Design review of a minibinder against a Methylobacterium HNH motif protein

A phenylalanine in a loop was the most distinctive residue of this site on the HNH endonuclease signature motif containing protein from Methylobacterium. The structures and binding effects described here, however plausible, were computed and not measured.

Target sequence: MPRSLRGRTGSPPLQIAPRYERSSPRKRGYTGAWDKASAGYRRKHPFCAWCAQQGRITLCEVVDHKIPIVDGGEMFDRSIWWGLCRPHHDLKGQMETFARKTGQVQMLPIWCDEPDKRPAKFSSGLPGRG

Starting minibinder, 85 residues: NRKKRKVLAFMRAARQFLRRLRRQGGNSPRKRRRIRMLKKALKILKIILRLVEGGQEPEAVLEFAEEMDEEEVAIAKHFAYDISQ

Folding the sequences together gives this model.
Amino acid sequence: MPRSLRGRTGSPPLQIAPRYERSSPRKRGYTGAWDKASAGYRRKHPFCAWCAQQGRITLCEVVDHKIPIVDGGEMFDRSIWWGLCRPHHDLKGQMETFARKTGQVQMLPIWCDEPDKRPAKFSSGLPGRG
Amino acid sequence: NRKKRKVLAFMRAARQFLRRLRRQGGNSPRKRRRIRMLKKALKILKIILRLVEGGQEPEAVLEFAEEMDEEEVAIAKHFAYDISQ
């Protein structure tokens, strides 16, 4: 079901599962298994993938799911993991919100992997101040 | 030629970031890790540059893995993949 600002503020109780879905399921999914797996991934993928697509080098700080968990991505499916610096992780969050608002969540893996196919507002990424 | 240009561009980017980090105040563990990783990146990129100038593929850098630590191997795999694209 698509999420709108209206639906979030008008909050039908059943579609927004209890506070666990907003705060607890993600926290529970980040338990020791995720901490270990993501640390291992960062050791093997030490640079931000988005910056690398721009020809820049910054360090990976976060392992991100190209398809968010709330949109059906599987937590331990390595094929949808990528490493991002904090600023691009935040920008990716904005791109996820845009995808939901426009009914294009299925495009997120393509937008992550192919910068030339990203919506124009996200195609250039962040400036190279590192 | 295209691969060589990519290697040189990555070397310039790493040197710029390293220079910026060294001008910033502080000496946190995070800053030291970033500097260490960038120095290792430059070491690996220099090897890849010589391989590419000699007509070899960037992946040939992995033939030197026994002379690399774990961080250097990860860096080498990263650049070998990216430059080969």

That phenylalanine, target Phe47, lay against Ile75, His78 and Phe79 of binder helix 4. Binder helix 1 ran past the target loop around Ile57, while helix 2 reached target Pro46, Leu59 and Glu61. Every mutation was made in the binder, and each variant was built on the current lead, initially the starting design.

Variant 1. With isoleucine in place of Arg20, the binder was predicted to bind less tightly than the starting design. This helix 1 arginine had no persistent target contact, and the variant could not be placed reliably, so the contacts did not explain the loss.

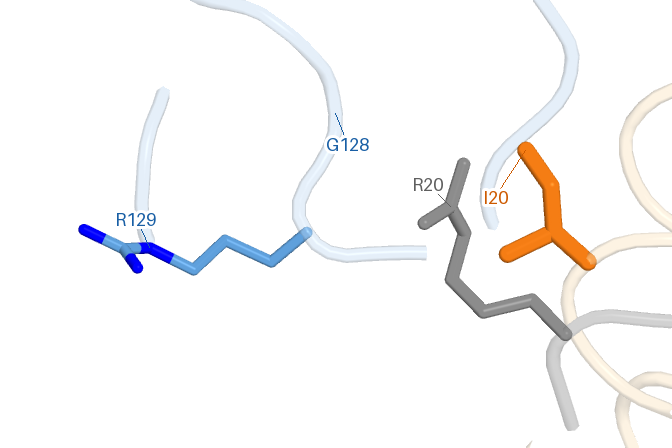
Isoleucine in place of Arg20 near target Gly128 and Arg129, with the old side chain gray, the new one orange and target residues blue. Each close-up shows one of several predicted models, with close polar atoms joined by dashes; a bond that most other predictions lack is treated as absent in the text.

Variant 2. Computationally, the binder carrying glycine in place of Ala14 bound unfavorably compared with the current lead. The alanine had only grazed target Ile57, and the variant's binding position was uncertain. Glycine's flexibility may have destabilized helix 1.

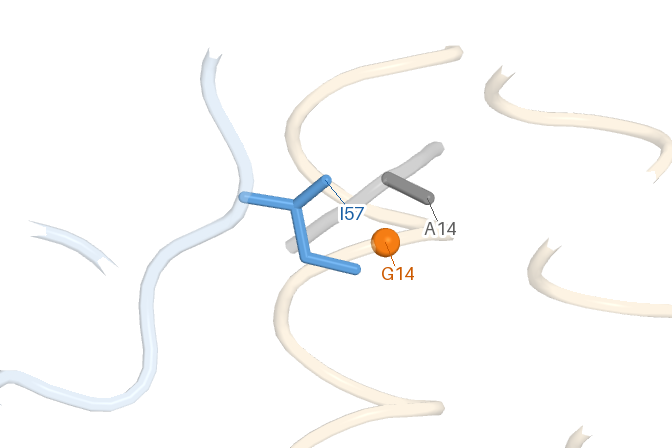
Glycine in place of Ala14, with target Ile57.

Variant 3. The variant with leucine in place of Ala74 performed worse than the current lead in the predictions. The helix 4 alanine had rested against target Lys44 and Pro46, and leucine gave no dependable complex. The space was probably too tight for it.

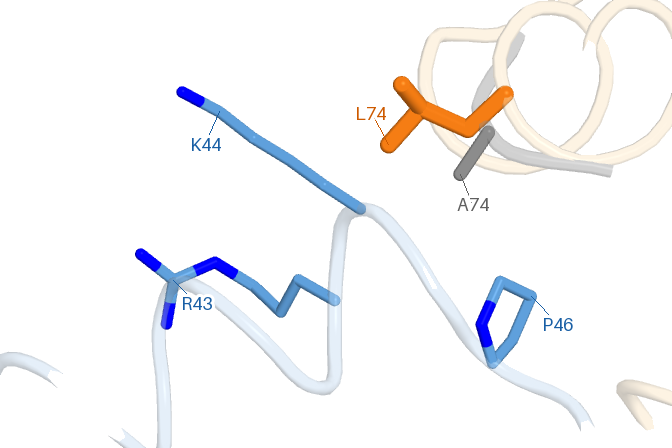
Leucine in place of Ala74, with target Arg43, Lys44 and Pro46.

Variant 4. Predicted affinity with asparagine in place of Ala13 went up sharply. On helix 1, alanine had simply leaned on target Ile57. Asparagine hydrogen bonded to that residue's backbone and packed against target Arg56, suggesting that the loop's main chain rewarded a polar partner. This variant became the current lead.

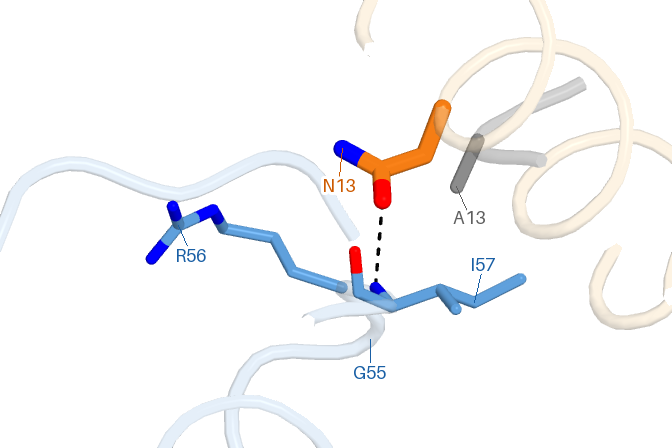
Asparagine in place of Ala13, with target Gly55, Arg56 and Ile57.

Variant 5. Histidine in place of Leu38 and glutamate in place of Phe79 were assessed together, and predicted binding was judged far worse. Leu38 on helix 2 had brushed target Ile57, while Phe79 on helix 4 had covered target Phe47 and Ile57. No reliable arrangement emerged. A charge against those nonpolar residues was plausibly costly, but neither mutation was tested alone.

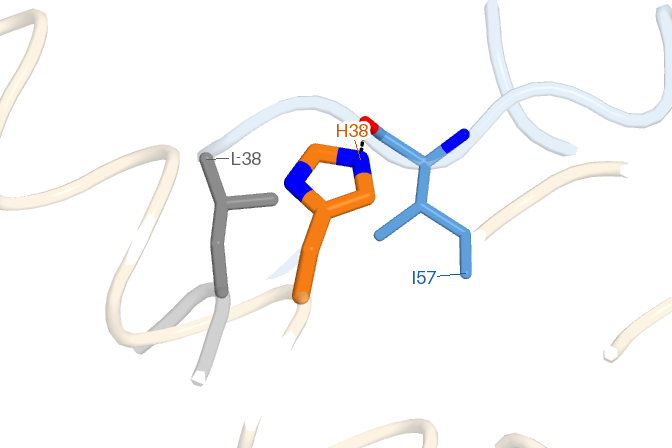
Histidine in place of Leu38, with target Ile57.

Variant 6. With methionine in place of His78, the binder was predicted to bind far less tightly than the current lead. The helix 4 histidine had packed against target Phe47, and the variant could not be positioned with confidence. A flexible chain may have been a poor substitute for a flat ring.

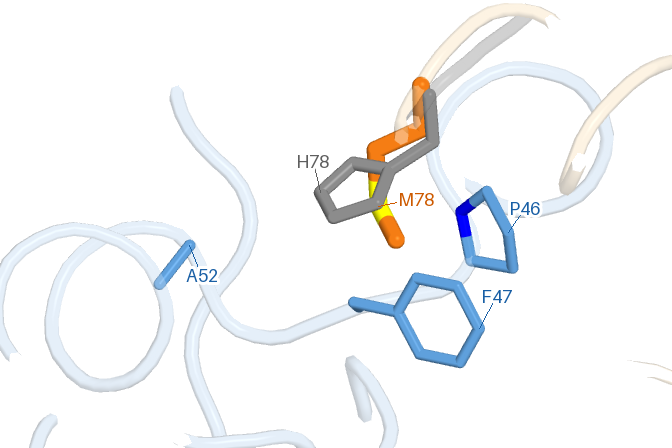
Methionine in place of His78, laid onto the earlier design's pose, with target Pro46, Phe47 and Ala52.

Variant 7. Computationally, the binder carrying tyrosine in place of Arg30 bound very unfavorably compared with the current lead. The helix 2 arginine had formed a salt bridge with target Glu61, and the new complex was poorly defined. This particular lead may have depended on that charge pair.

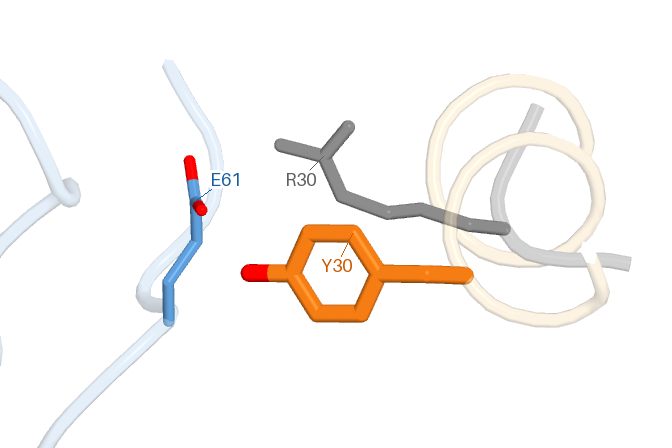
Tyrosine in place of Arg30, with target Glu61.

Variant 8. The variant with histidine in place of Arg34 was predicted to perform on par with the current lead. Histidine kept the helix 2 contact with target Leu59 but lost the salt bridge to Glu61, while binder Leu38 settled against target Ile57. The bridge was apparently dispensable or compensated. Arg34 was retained.

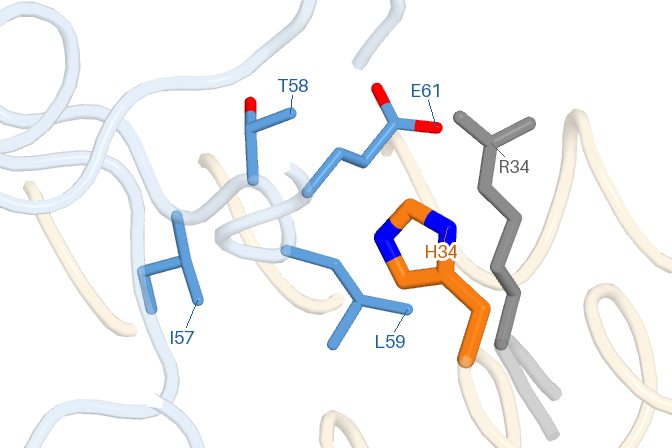
Histidine in place of Arg34, with target Ile57, Thr58, Leu59 and Glu61.

Variant 9. Predicted affinity with valine in place of His78 went down steeply. No trustworthy complex remained to show what replaced the contact with target Phe47. Valine is short and suits helices poorly, but the similar result with methionine suggested that the missing ring mattered.

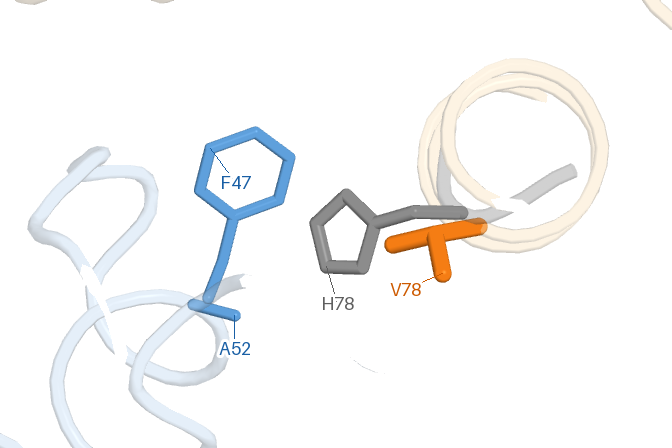
Valine in place of His78, with target Phe47 and Ala52.

Variant 10. Glutamate in place of Arg30 was compared with the current lead, and its predicted binding was judged far worse. The salt bridge to target Glu61 disappeared, and glutamate found no lasting partner. Repulsion between the two acids may have added to the loss.

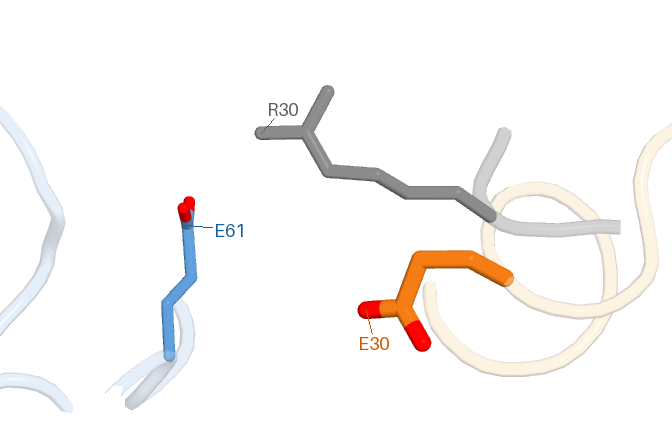
Glutamate in place of Arg30, with target Glu61.

Variant 11. With glutamine in place of Phe17, the binder was predicted to bind far more tightly. In the current lead, this helix 1 ring had only skimmed target Ile57 and Thr58. Glutamine hydrogen bonded to the Ile57 backbone and lay against target Gly130. Binder Leu38 also closed onto Ile57, while binder Arg34 lost its bridge to target Glu61. A second amide seemed to suit the loop backbone, and this variant became the current lead.

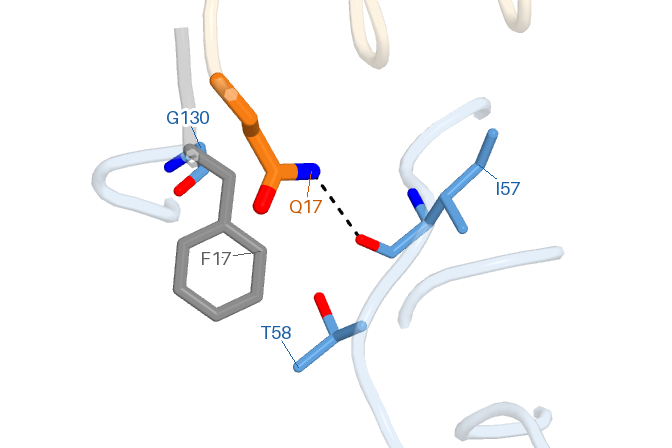
Glutamine in place of Phe17, with target Ile57, Thr58 and Gly130.

Variant 12. Computationally, the binder carrying lysine in place of Arg30 bound comparably to the current lead. Lysine preserved both the positive charge and the salt bridge to target Glu61. It was not adopted.

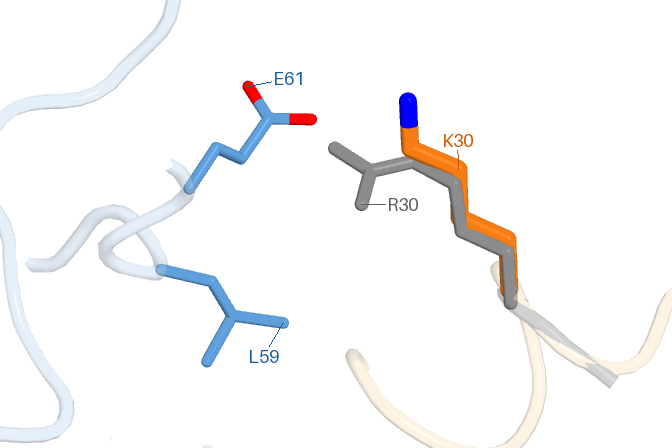
Lysine in place of Arg30, with target Leu59 and Glu61.

Variant 13. The variant with alanine in place of Arg30 performed on par with the current lead in the predictions. Alanine gave up the bridge to target Glu61 and made no consistent contact. The bridge therefore seemed optional here, perhaps because binder Gln17 now secured the interface. Arg30 stayed.

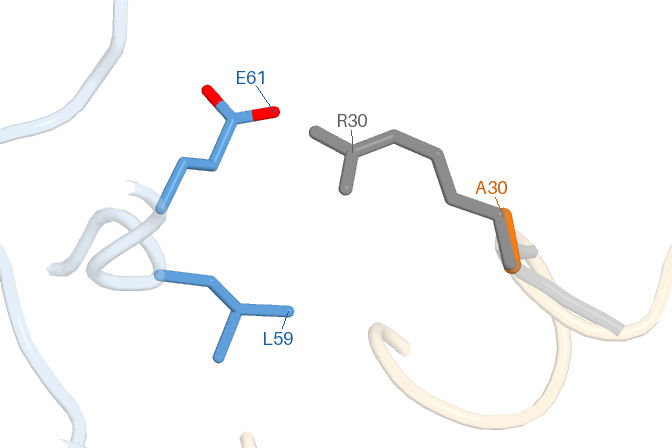
Alanine in place of Arg30, with target Leu59 and Glu61.

Variant 14. Predicted affinity with alanine in place of Arg20 stayed about the same. In this lead, the arginine had hydrogen bonded to the backbone of target Arg129, whereas alanine held no regular contact. That bond near the target's chain end probably contributed little. The lead was unchanged.

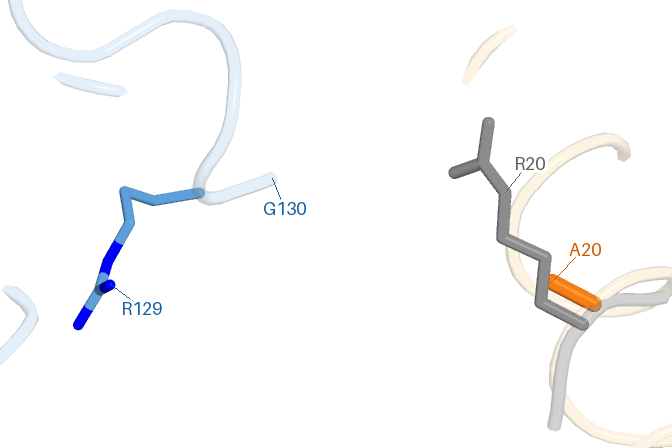
Alanine in place of Arg20, with target Arg129 and Gly130.

Variant 15. Tryptophan in place of Ile75 was weighed against the current lead, and its predicted binding was judged far worse. It kept the helix 4 contact with target Phe47 and reached Pro46, as did binder His78. On helix 2, however, Arg30 lost target Glu61, Arg34 lost target Leu59 and Met37 lost target Pro46. The bulky ring may have levered that helix away.

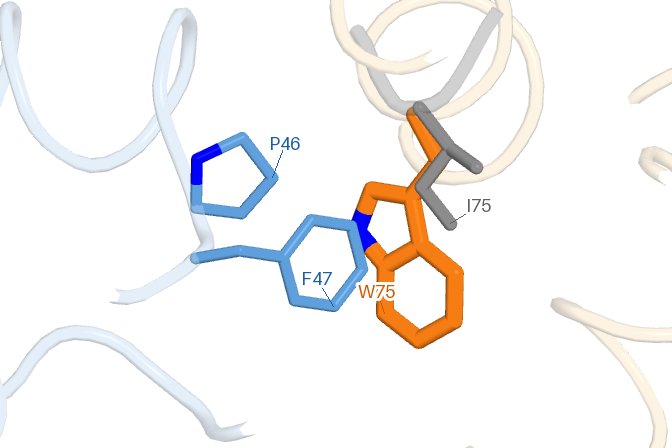
Tryptophan in place of Ile75, with target Pro46 and Phe47.

Variant 16. With tyrosine in place of Arg30 and glutamate in place of Lys77, the binder was predicted to bind about as tightly as the current lead. Tyrosine traded the bridge to target Glu61 for packing against Leu59. On helix 4, glutamate lightly touched target Lys44, where the original lysine had no stable partner. The contrast with variant 7 could reflect binder Gln17, though compensation by Glu77 was not excluded. Neither mutation was kept.

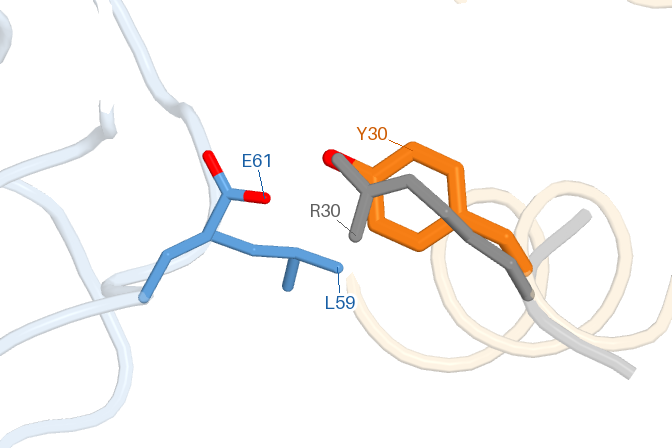
Tyrosine in place of Arg30, with target Leu59 and Glu61.

Variant 17. Computationally, the binder carrying arginine in place of Leu38 bound unfavorably compared with the current lead. This helix 2 position exchanged packing against target Ile57 for a hydrogen bond to its backbone. The bond probably did not repay the lost nonpolar contact and the cost of partly burying a charge.

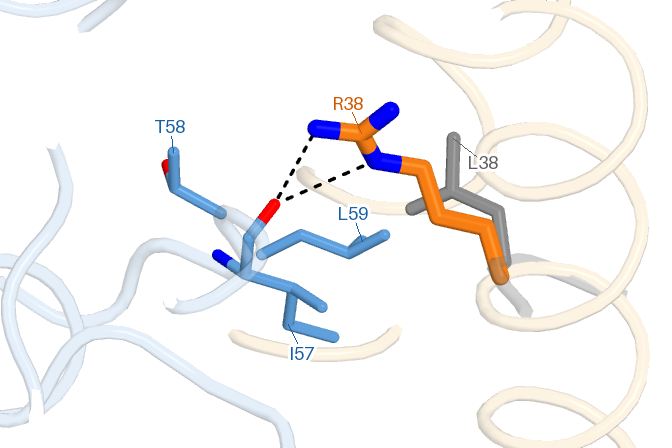
Arginine in place of Leu38, with target Ile57, Thr58 and Leu59.

Variant 18. The variant with lysine in place of Arg33 and alanine in place of Asp82 was predicted to perform better than the current lead. Position 33 on helix 2 still lay against target Leu59, and position 82 on helix 4 still grazed target Ala52. Binder Ala41 newly met target Phe47, suggesting a subtle repositioning that could not be credited to either mutation alone. Both were carried forward.

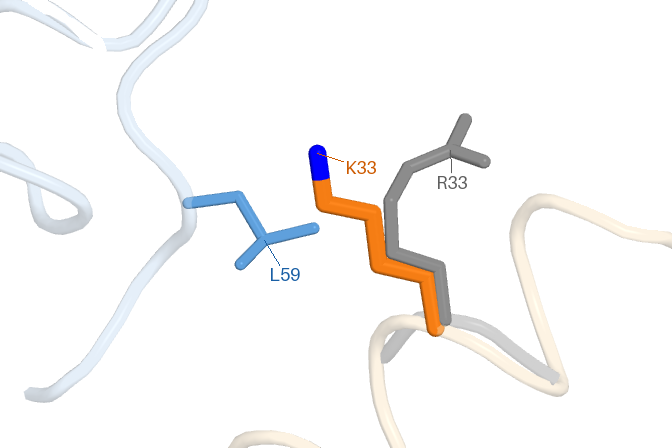
Lysine in place of Arg33, with target Leu59.

Variant 19. Predicted affinity with serine in place of Phe10 went down sharply. The helix 1 ring had spanned target Ala52, Gly55, Arg56 and Ile57, whereas serine scarcely reached Ile57. Binder Met37 and Ala41 also parted from target Phe47. A salt bridge gained between binder Glu70 and target Arg43 apparently could not replace that packing.

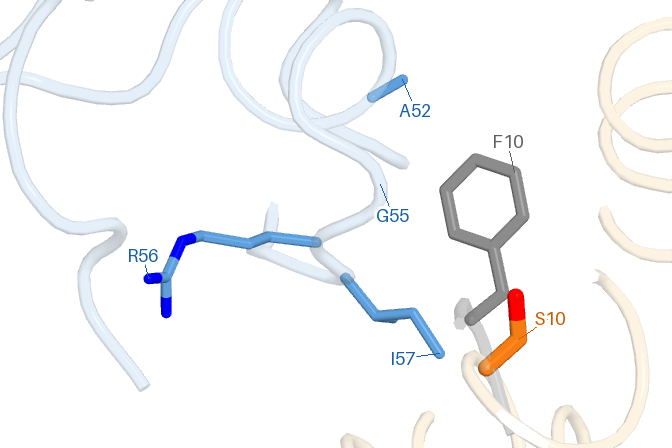
Serine in place of Phe10, with target Ala52, Gly55, Arg56 and Ile57.

The best design overall was variant 18, which carried Asn13, Gln17, Lys33 and Ala82. It was predicted to bind far better than the starting design, and its interface was modelled with confidence.

Final sequence: NRKKRKVLAFMRNARQQLRRLRRQGGNSPRKRKRIRMLKKALKILKIILRLVEGGQEPEAVLEFAEEMDEEEVAIAKHFAYAISQ

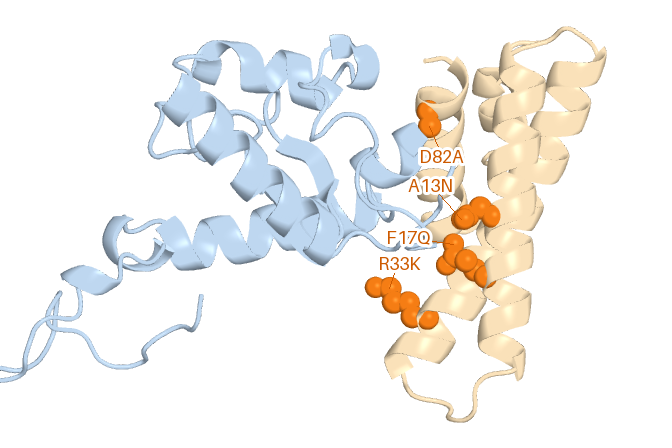
The final complex, with the target pale blue, the binder pale orange and side chains that differ from the start shown as orange spheres.

The predictions favored a binder that combined backbone hydrogen bonds with closely fitted packing. The large gains came from neutral amides at binder positions 13 and 17, both bonded to the backbone of target Ile57. Around that same target residue, the preferred side chains were the broad ring of binder Phe10 and the nonpolar Leu38. At target Pro46 and Phe47, the favored binder surface had a small residue at 74, a medium aliphatic one at 75 and histidine at 78. Binder Met37 and Phe79 completed that surface, although neither was tested alone.

Charge pairing with target Glu61 appeared optional once both amides were present, though replacing binder Arg30 had been costly before then. The predictions argued against extra bulk at binder positions 74 and 75, loss of the rings at 10 and 78, glycine at 14, an acid facing target Glu61, and charged residues in the nonpolar packing around target Ile57.